# Reshaping a nanobody interface on a phage protein, one mutant at a time

Target, a phage protein from Bacteria: MRKFRKKPVVIEAVQYTRNGLQAEQAAQWCGGDQTDNGCIIHTLEGDHLANYGDWIIKGVNGEFYPCKPDIFAKTYEDA

Starting nanobody, numbered sequentially along the chain like the target: QVQLVESGGGLVQAGGSLRLSCAASGFTLSGYSTYWYRQAPGKEREWVAAILRGEDSERYADSVKGRFTISRDNAKNTVYLQMNSLKPEDTAVYYCNVKRRSEDYTVEDYWGQGTQVTVSA

Modelled complex:
């Protein structure tokens, strides 16, 4: 088994919150849909709910996906 | 040639039930997330329910949880909204909407014409 190190990347992300204007801007940014439960994120392989408090991440290939806040804190830092 | 047609609306007394249908032609519904929205006169359109592409998870607005059920019949290329325990507040035009992120990263977005639901006291 060989070991590898992942190349560092800078991504764009926004936290989905209950602030109405911020939530609307986040949904427009990712092309998602606002619901009572959070924001529906459309991905190539399926659609997922970003709950309130989750981060919406724009990946290096331009695809959007949700990330739990505790995982986001472990994985990302300010660039 | 892509078309969504809602049906099953009508007049019903409070406490009654209706089943709405959203039938698709020109594309396969299972490749899309399907949403139900509704709009009462003088109000903003509001989200009601969704069945999400992929794992087919169902989501409901708080105001309809426990009363409405969304489902999809792939053989008939149709999504249903079963509405039970109807209230006058459910009176609205109900719209079917489908969405999918395509491989060029744009979001496909199609709407039906709507079907009227009227719930009398």
């Amino acid at each position: 088994m060989r070991k590898f190190r992942k190349k560092p990347v800078v991504i764009e992300a926004v936290q989905y919150t209950r602030n109405g204007l911020q939530a609307e801007q986040a949904a427009q940014w990712c092309g998602g849909d606002q619901t009572d439960n959070g924001c529906i994120i459309h991905t190539l392989e399926g659609d997922h709910l970003a709950n309130y408090g989750d981060w919406i991440i724009k990946g290096v290939n331009g695809e959007f996906y949700p990330c739990k806040p505790d995982i986001f804190a472990k994985t990302y830092e300010d660039a | 040639q892509v078309q969504l047609v809602e049906s099953g609306g009508g007049l019903v007394q409070a406490g009654g039930s209706l089943r709405l249908s959203c039938a698709a032609s020109g594309f396969t519904l299972s490749g899309y997330s399907t949403y139900w929205y509704r709009q009462a006169p003088g109000k903003e359109r509001e989200w009601v329910a969704a069945i999400l592409r992929g794992e087919d998870s169902e989501r409901y607005a708080d105001s309809v949880k426990g009363r409405f059920t969304i489902s999809r019949d792939n053989a008939k290329n149709t999504v249903y909204l079963q509405m039970n325990s109807l209230k006058p507040e459910d009176t609205a035009v109900y719209y079917c909407n489908v969405k999918r992120r395509s491989e060029d990263y744009t979001v496909e977005d199609y709407w039906g014409q709507g079907t009227q639901v009227t719930v009398s006291a």

Every structure and every binding effect described here was computed; none was measured in a laboratory.

## The CDR3 edge and the CDR1 tyrosine

The first mutant carried E103I, a substitution in CDR3 of the binder, and was compared with the starting nanobody, which served as the first parent sequence. Predicted binding was essentially unchanged. In the parent, E103 only grazed the target's L44, and I103 did the same. Replacing a charged side chain with a greasy one probably mattered little because position 103 had so little contact to begin with. The parent sequence stayed as it was.

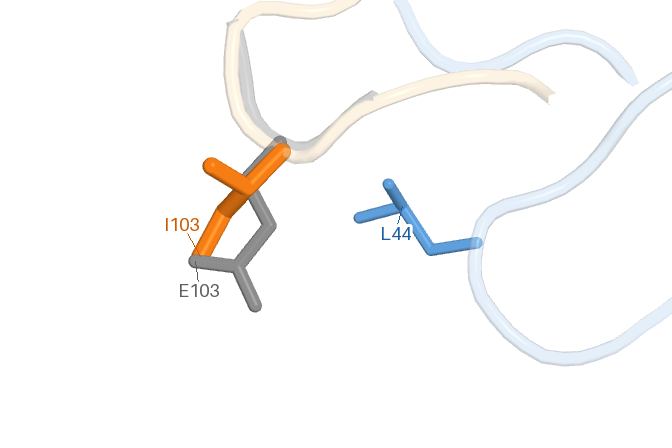
Close-up of E103I, with the old side chain in gray, the new one in orange and the target's L44 in blue. The close-ups each come from a single predicted structure, whose polar contacts are dashed; some don't hold up in repeat predictions, and the text doesn't count them.

The next mutant, Y35R, changed a CDR1 residue in the middle of the binding surface. It was predicted to bind far worse, and the substitution was dropped. The binder's Y35 had hydrogen-bonded to the target's D33 and packed against D33, I40 and H42. The model could not place R35 dependably, so its own contacts cannot be described. A positive charge facing the acidic D33 might have been expected to help, so charge alone does not explain the loss. Arginine's bulky head group may have been hard to fit here, but that is only an inference.

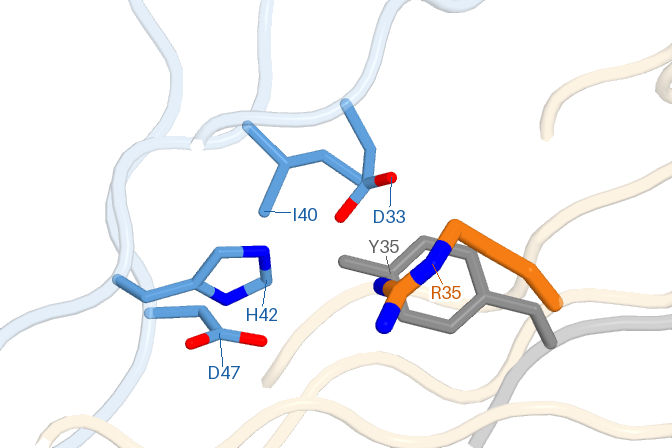
Close-up of Y35R, with the target's D33, I40, H42 and D47.

Y105I then replaced a CDR3 tyrosine with isoleucine, still against the starting nanobody. The mutant was inferior by the score and was not kept. Y105 had lain against L44, G62 and E63 of the target, a mixed surface with greasy, small and charged members. The position of I105 was uncertain in the model. Isoleucine is greasy too, but it is smaller and lacks both the aromatic ring and the hydroxyl group, which probably left this patch less well covered.

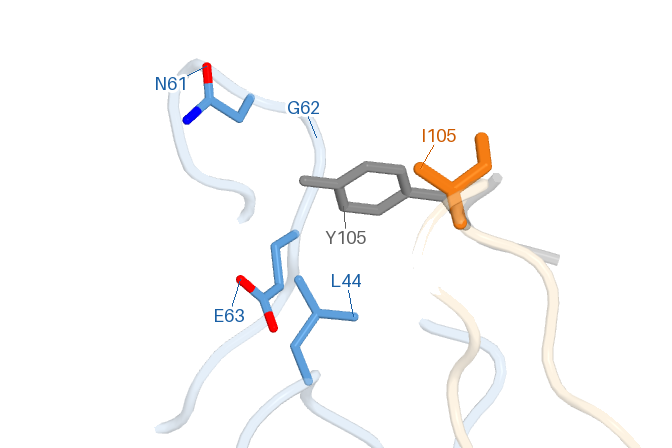
Close-up of Y105I, with the target's L44, N61, G62 and E63.

## CDR2 and the patch around the target's D33

E55D shortened an acidic side chain in CDR2 by one carbon and kept its charge. The modelled interface improved, so D55 was carried into the parent sequence. Neither E55 nor D55 held a steady contact with the target, and no other contact was seen to change. The contacts therefore do not explain the gain. An indirect effect on the shape of the loop is possible, but nothing in the model demonstrates it.

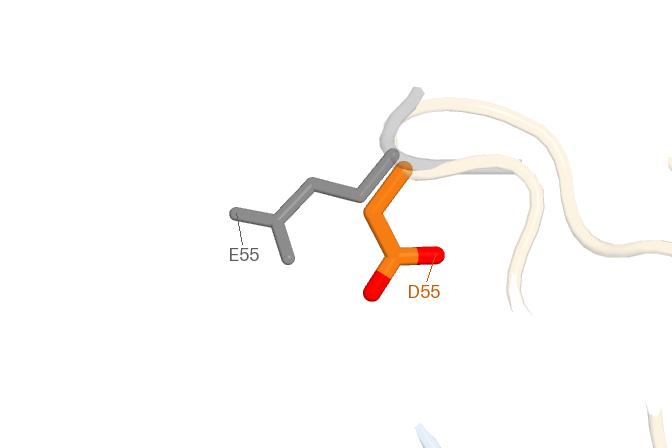
Close-up of E55D, where no target residue is close enough to be drawn.

Y35E/V107L combined a CDR1 and a CDR3 substitution on the parent sequence that now contained D55. Predicted binding was greatly diminished, and neither change was retained. In the parent, Y35 hydrogen-bonded to the target's D33 and packed on D33 and H42, while V107 packed on G31 and H42. Neither new side chain could be positioned with confidence. E35 would bring a negative charge toward the negative D33, so repulsion is a likely contributor. Because the two substitutions came together, the share owed to V107L remains unknown.

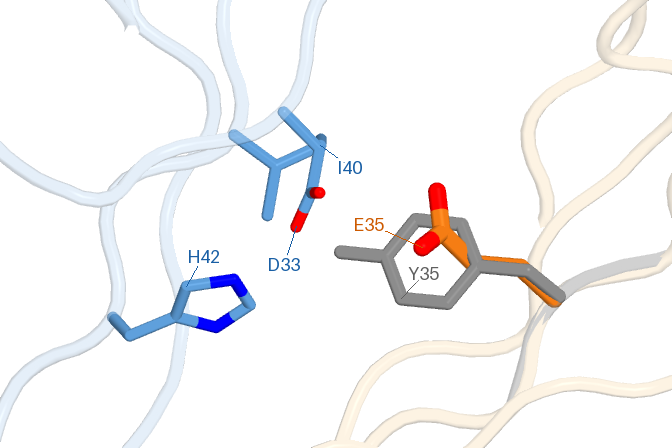
Close-up of Y35E, laid onto the earlier design's pose, with the target's D33, I40 and H42.

Y35F/K99S altered two binder residues that both met the target's D33, one in CDR1 and one in CDR3. The mutant was predicted to bind worse, and the parent sequence was unchanged. F35 still packed on D33 and H42, and on I40 as well, but the tyrosine's hydrogen bond was gone. K99 had packed on D33 and H42 and formed a salt bridge with D33; S99 made only slight contact with D33, H42 and D47. Elsewhere, the binder's R59 lost its packing on L49. The likeliest reason is that D33 lost its polar and charged partners, though the pair cannot be separated.

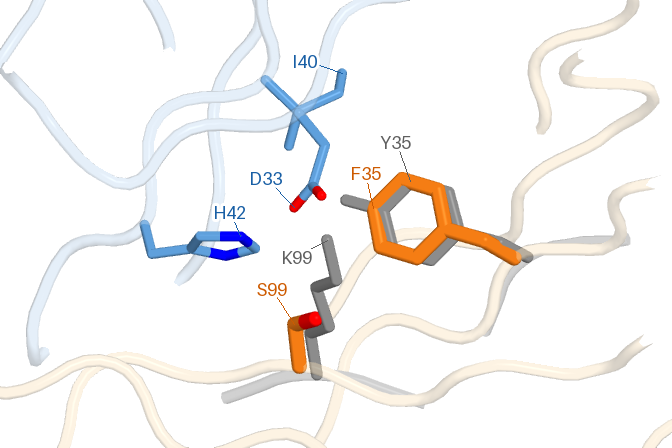
Close-up of Y35F and K99S, with the target's D33, I40 and H42.

## The outer parts of CDR1 and CDR2

S33K/R59Q paired a CDR1 substitution with one in CDR2. It was predicted to bind far worse, and both changes were discarded. S33 of the binder had hydrogen-bonded to the target's D47, and R59 had packed on N37 and L49. The model gave no trustworthy placement for K33 or Q59. Lysine's charge is opposite to that of D47, so the outcome is not what charge would suggest. Lysine is much larger than serine, and crowding at position 33 is one possible reason. The combination leaves the effect of R59Q unresolved.

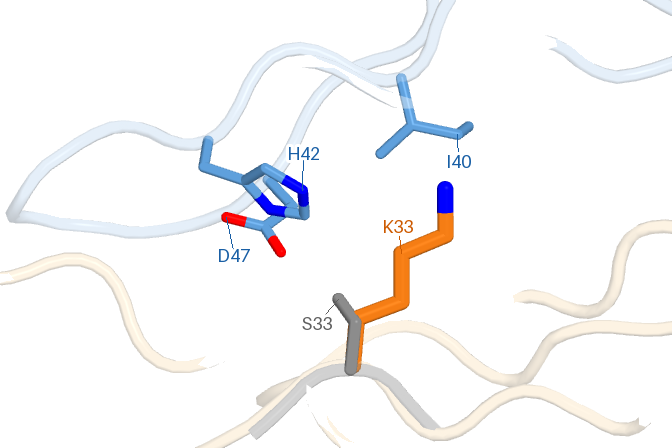
Close-up of S33K, laid onto the earlier design's pose, with the target's I40, H42 and D47.

G31D put an acidic side chain on a CDR1 glycine of the binder. The score barely distinguished it from the parent sequence, which was left alone. Neither G31 nor D31 had a steady contact with the target, which fits the flat result. The binder's V107 no longer packed on H42, yet that loss was not accompanied by a clear predicted penalty.

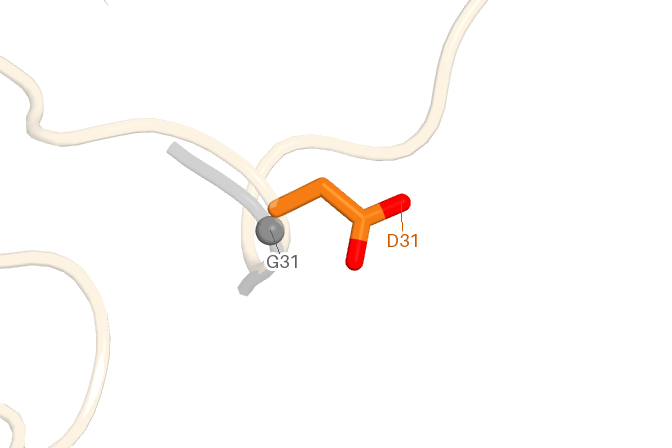
Close-up of G31D, where no target residue is close enough to be drawn.

## Charge opposite the target's D33

Y35K returned to the central CDR1 position, this time as a single substitution. Predicted binding was about level with the parent sequence, so Y35 stayed for the time being. The tyrosine's hydrogen bond to D33 gave way to a salt bridge from K35, which also packed on D33 and I40 but no longer on H42. Nearby, K99 gained a hydrogen bond to the backbone of the target's G32, while V107 lost its packing on H42. One plausible reading is that the new charge pairing made up for the lost tyrosine contacts.

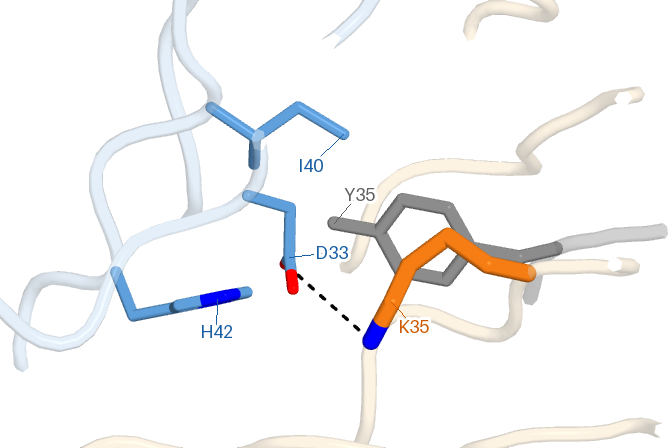
Close-up of Y35K, with the target's D33, I40 and H42.

K99R/S102D changed two CDR3 residues. The modelled interface deteriorated sharply, and the parent sequence kept K99 and S102. R99 preserved the salt bridge with D33 and the packing on it, but lost the packing on H42. S102 had only skimmed L44, and so did D102. The surviving salt bridge makes the size of the drop hard to explain from contacts. With two substitutions made at once, the drop cannot be assigned to either.

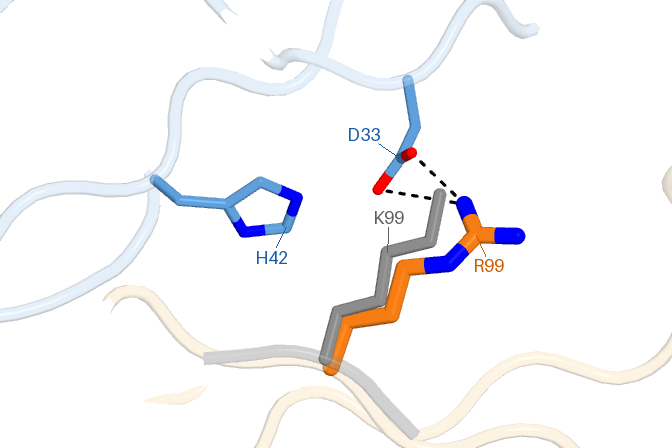
Close-up of K99R, with the target's D33 and H42.

K99H tested the same lysine position on its own. This mutant was again predicted to bind far worse than the parent sequence, and it was rejected. K99 had formed a salt bridge with the target's D33 and packed on D33 and H42, whereas the pose of H99 was too uncertain to interpret. Histidine is shorter than lysine and is often uncharged near neutral pH, so a weaker pairing with D33 is the probable cause. Here the predicted loss belongs to position 99 alone.

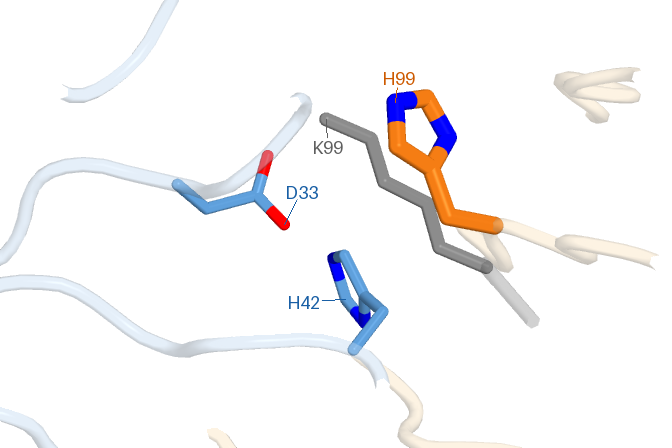
Close-up of K99H, laid onto the earlier design's pose, with the target's D33 and H42.

## CDR2, CDR3 and the target's G31 and H42

D55E/V107L restored the original glutamate in CDR2 and put leucine in CDR3. It was far inferior by the score, and D55 and V107 remained in the parent sequence. Position 55 again had no steady contact, and L107 packed on the target's G31 and H42 just as V107 had. Other contacts shifted both ways: the binder's Y37, D62 and Y105 gained contacts with D33, D36 and N61, while R53 lost a backbone-to-backbone hydrogen bond with D47 and R59 lost its packing on L49. E55 had already scored below D55 in the starting nanobody, so the reversion may account for part of the drop. The contacts do not settle the rest.

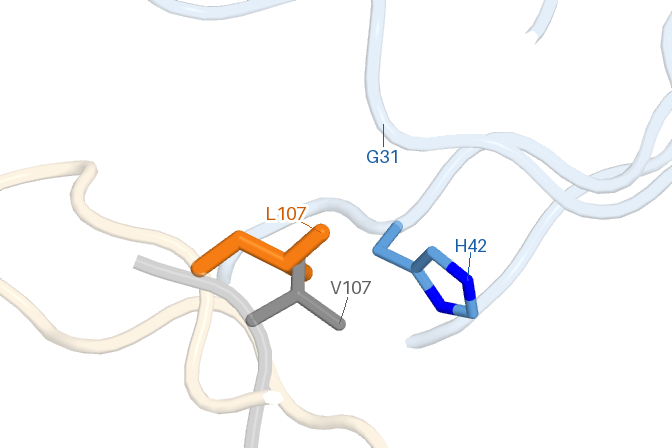
Close-up of V107L, with the target's G31 and H42.

R59H/V107I made one substitution in CDR2 and one in CDR3. The pair was predicted to boost binding, and both H59 and I107 entered the parent sequence. H59 kept the packing on the target's L49 but gave up N37. I107 kept H42 but not G31. The binder's L52 also began to pack on H48. That extra contact may have helped, but the changes were mixed, and this mutant could not show which substitution mattered.

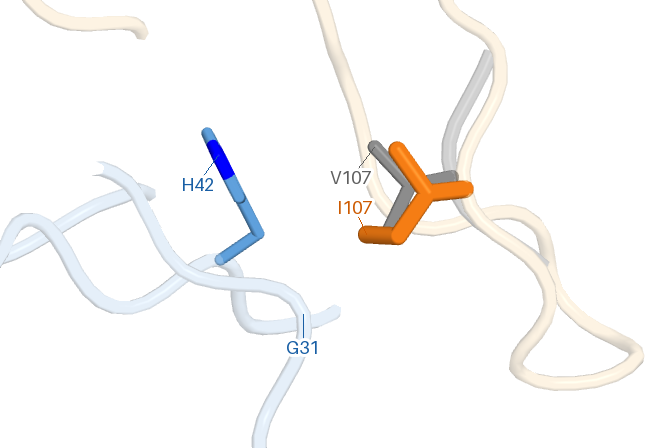
Close-up of V107I, with the target's G31 and H42.

L29I/Y35K placed two substitutions in CDR1 of the updated parent sequence. The mutant was predicted to bind better, so I29 and K35 were carried forward. Residue 29 had no steady contact with the target before or after. K35 exchanged the tyrosine's hydrogen bond for a salt bridge with D33, kept its packing on D33 and I40, and lost H42; R53 also stopped packing on G46. Y35K alone had been neutral in an earlier parent sequence. The gain could therefore come from L29I, from the changed background or from the combination.

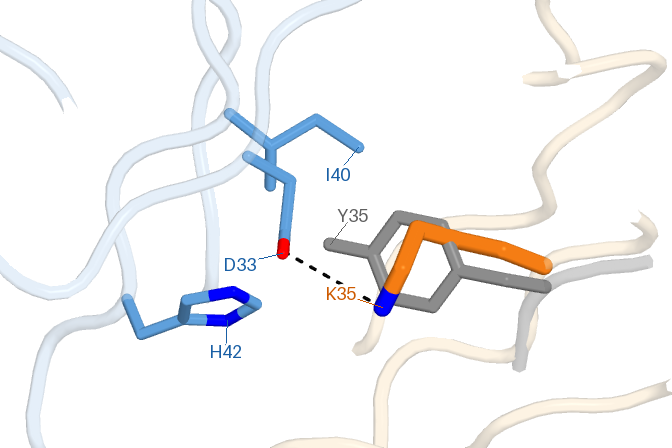
Close-up of Y35K, with the target's D33, I40 and H42.

I107V put valine back at the CDR3 position. Its predicted binding was much the same as the parent's, and I107 was kept. I107 had packed on both G31 and H42 of the target, while V107 packed only on G31. The two side chains are similarly greasy and differ by one carbon, which probably explains why the score hardly moved. The result also suggests that the earlier gain from R59H/V107I did not depend heavily on isoleucine, although the background had since changed.

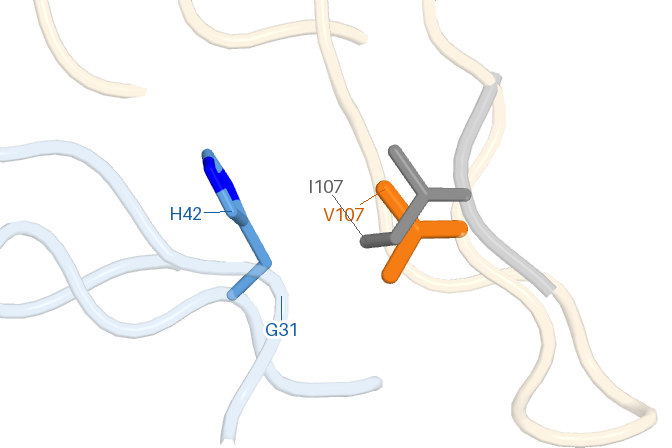
Close-up of I107V, with the target's G31 and H42.

## The CDR2 tip and the target's D47

R53N/G54W replaced two neighboring residues in CDR2. Predicted binding fell steeply, and the parent sequence kept R53 and G54. R53 had formed a salt bridge with the target's D47, packed on it, and hydrogen-bonded to the backbone of T43 and L44. N53 retained only a hydrogen bond to the backbone of D47. W54 did gain packing on E45 and H48, and S33 gained packing on D47, but L52, H59 and I107 lost contacts with D47, L49 and G31. Losing arginine's charge beside the acidic D47 is a likely part of the problem; the share due to tryptophan is unknown.

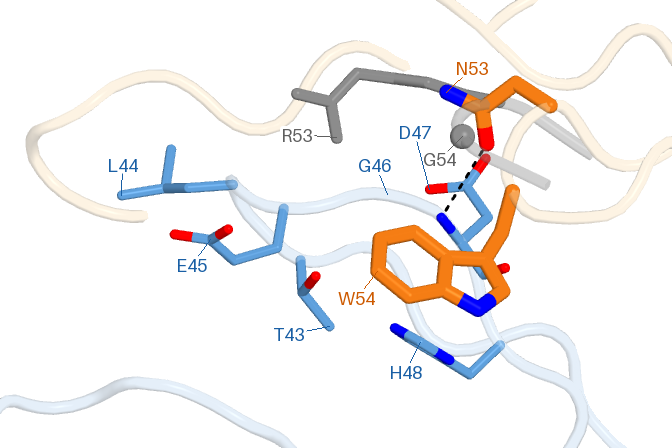
Close-up of R53N and G54W, with the target's T43, L44, E45, G46, D47 and H48.

## The complete interface

The best design overall was therefore the parent sequence carrying L29I, Y35K, E55D, R59H and V107I, and it was predicted to bind far better than the starting nanobody.

Final nanobody: QVQLVESGGGLVQAGGSLRLSCAASGFTISGYSTKWYRQAPGKEREWVAAILRGDDSEHYADSVKGRFTISRDNAKNTVYLQMNSLKPEDTAVYYCNVKRRSEDYTIEDYWGQGTQVTVSA

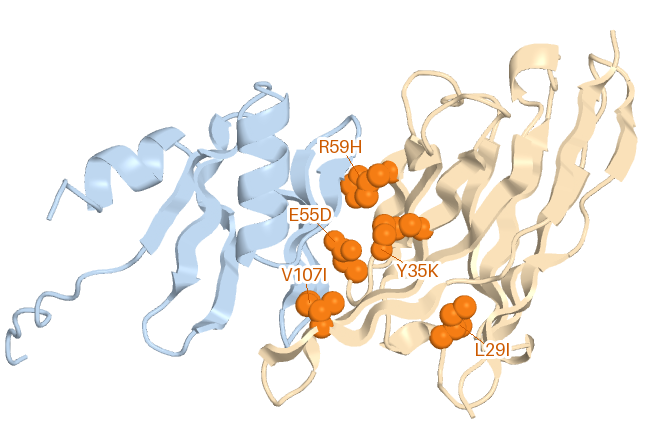
The whole final complex, with the target in pale blue, the binder in pale orange, and the side chains that differ from the start as orange spheres.

## What this target wants from a binder

The predictions favor positive charge opposite the target's two acidic anchor points, but in particular forms. At D33, K99 was the clearest requirement: histidine alone was strongly unfavorable, and serine and arginine also fared badly, though each came with another substitution. Position 35 accepted tyrosine or lysine, while arginine did poorly on its own and glutamate did poorly alongside V107L. At D47, the predictions favor keeping R53, with the reservation that its replacement was tested only together with G54W.

Around these charges, the binder needs side chains that fit. Tyrosine was preferred to isoleucine at position 105, against L44, G62 and E63. Position 107 suited valine or isoleucine about equally; leucine appeared only in poor combinations. Small, polar S33 is the safer choice beside D47, since lysine there failed in company with R59Q. Histidine at position 59 belonged to a favorable pair and still packed on L49. W47, L52 and R101 also made contacts in the final model, but they were never varied, so their importance is untested.

Some advice has to stay modest. Aspartate was favored over glutamate at position 55 without a visible contact to explain it, and the role of I29 was never isolated. Positions 31 and 103 tolerated the one change tried at each, so they offer little leverage. Finally, the binder's D62 already sits near the target's D36, with a hydrogen bond from its backbone, so adding more negative charge there, or facing D33 or D47, looks unwise on simple grounds of charge.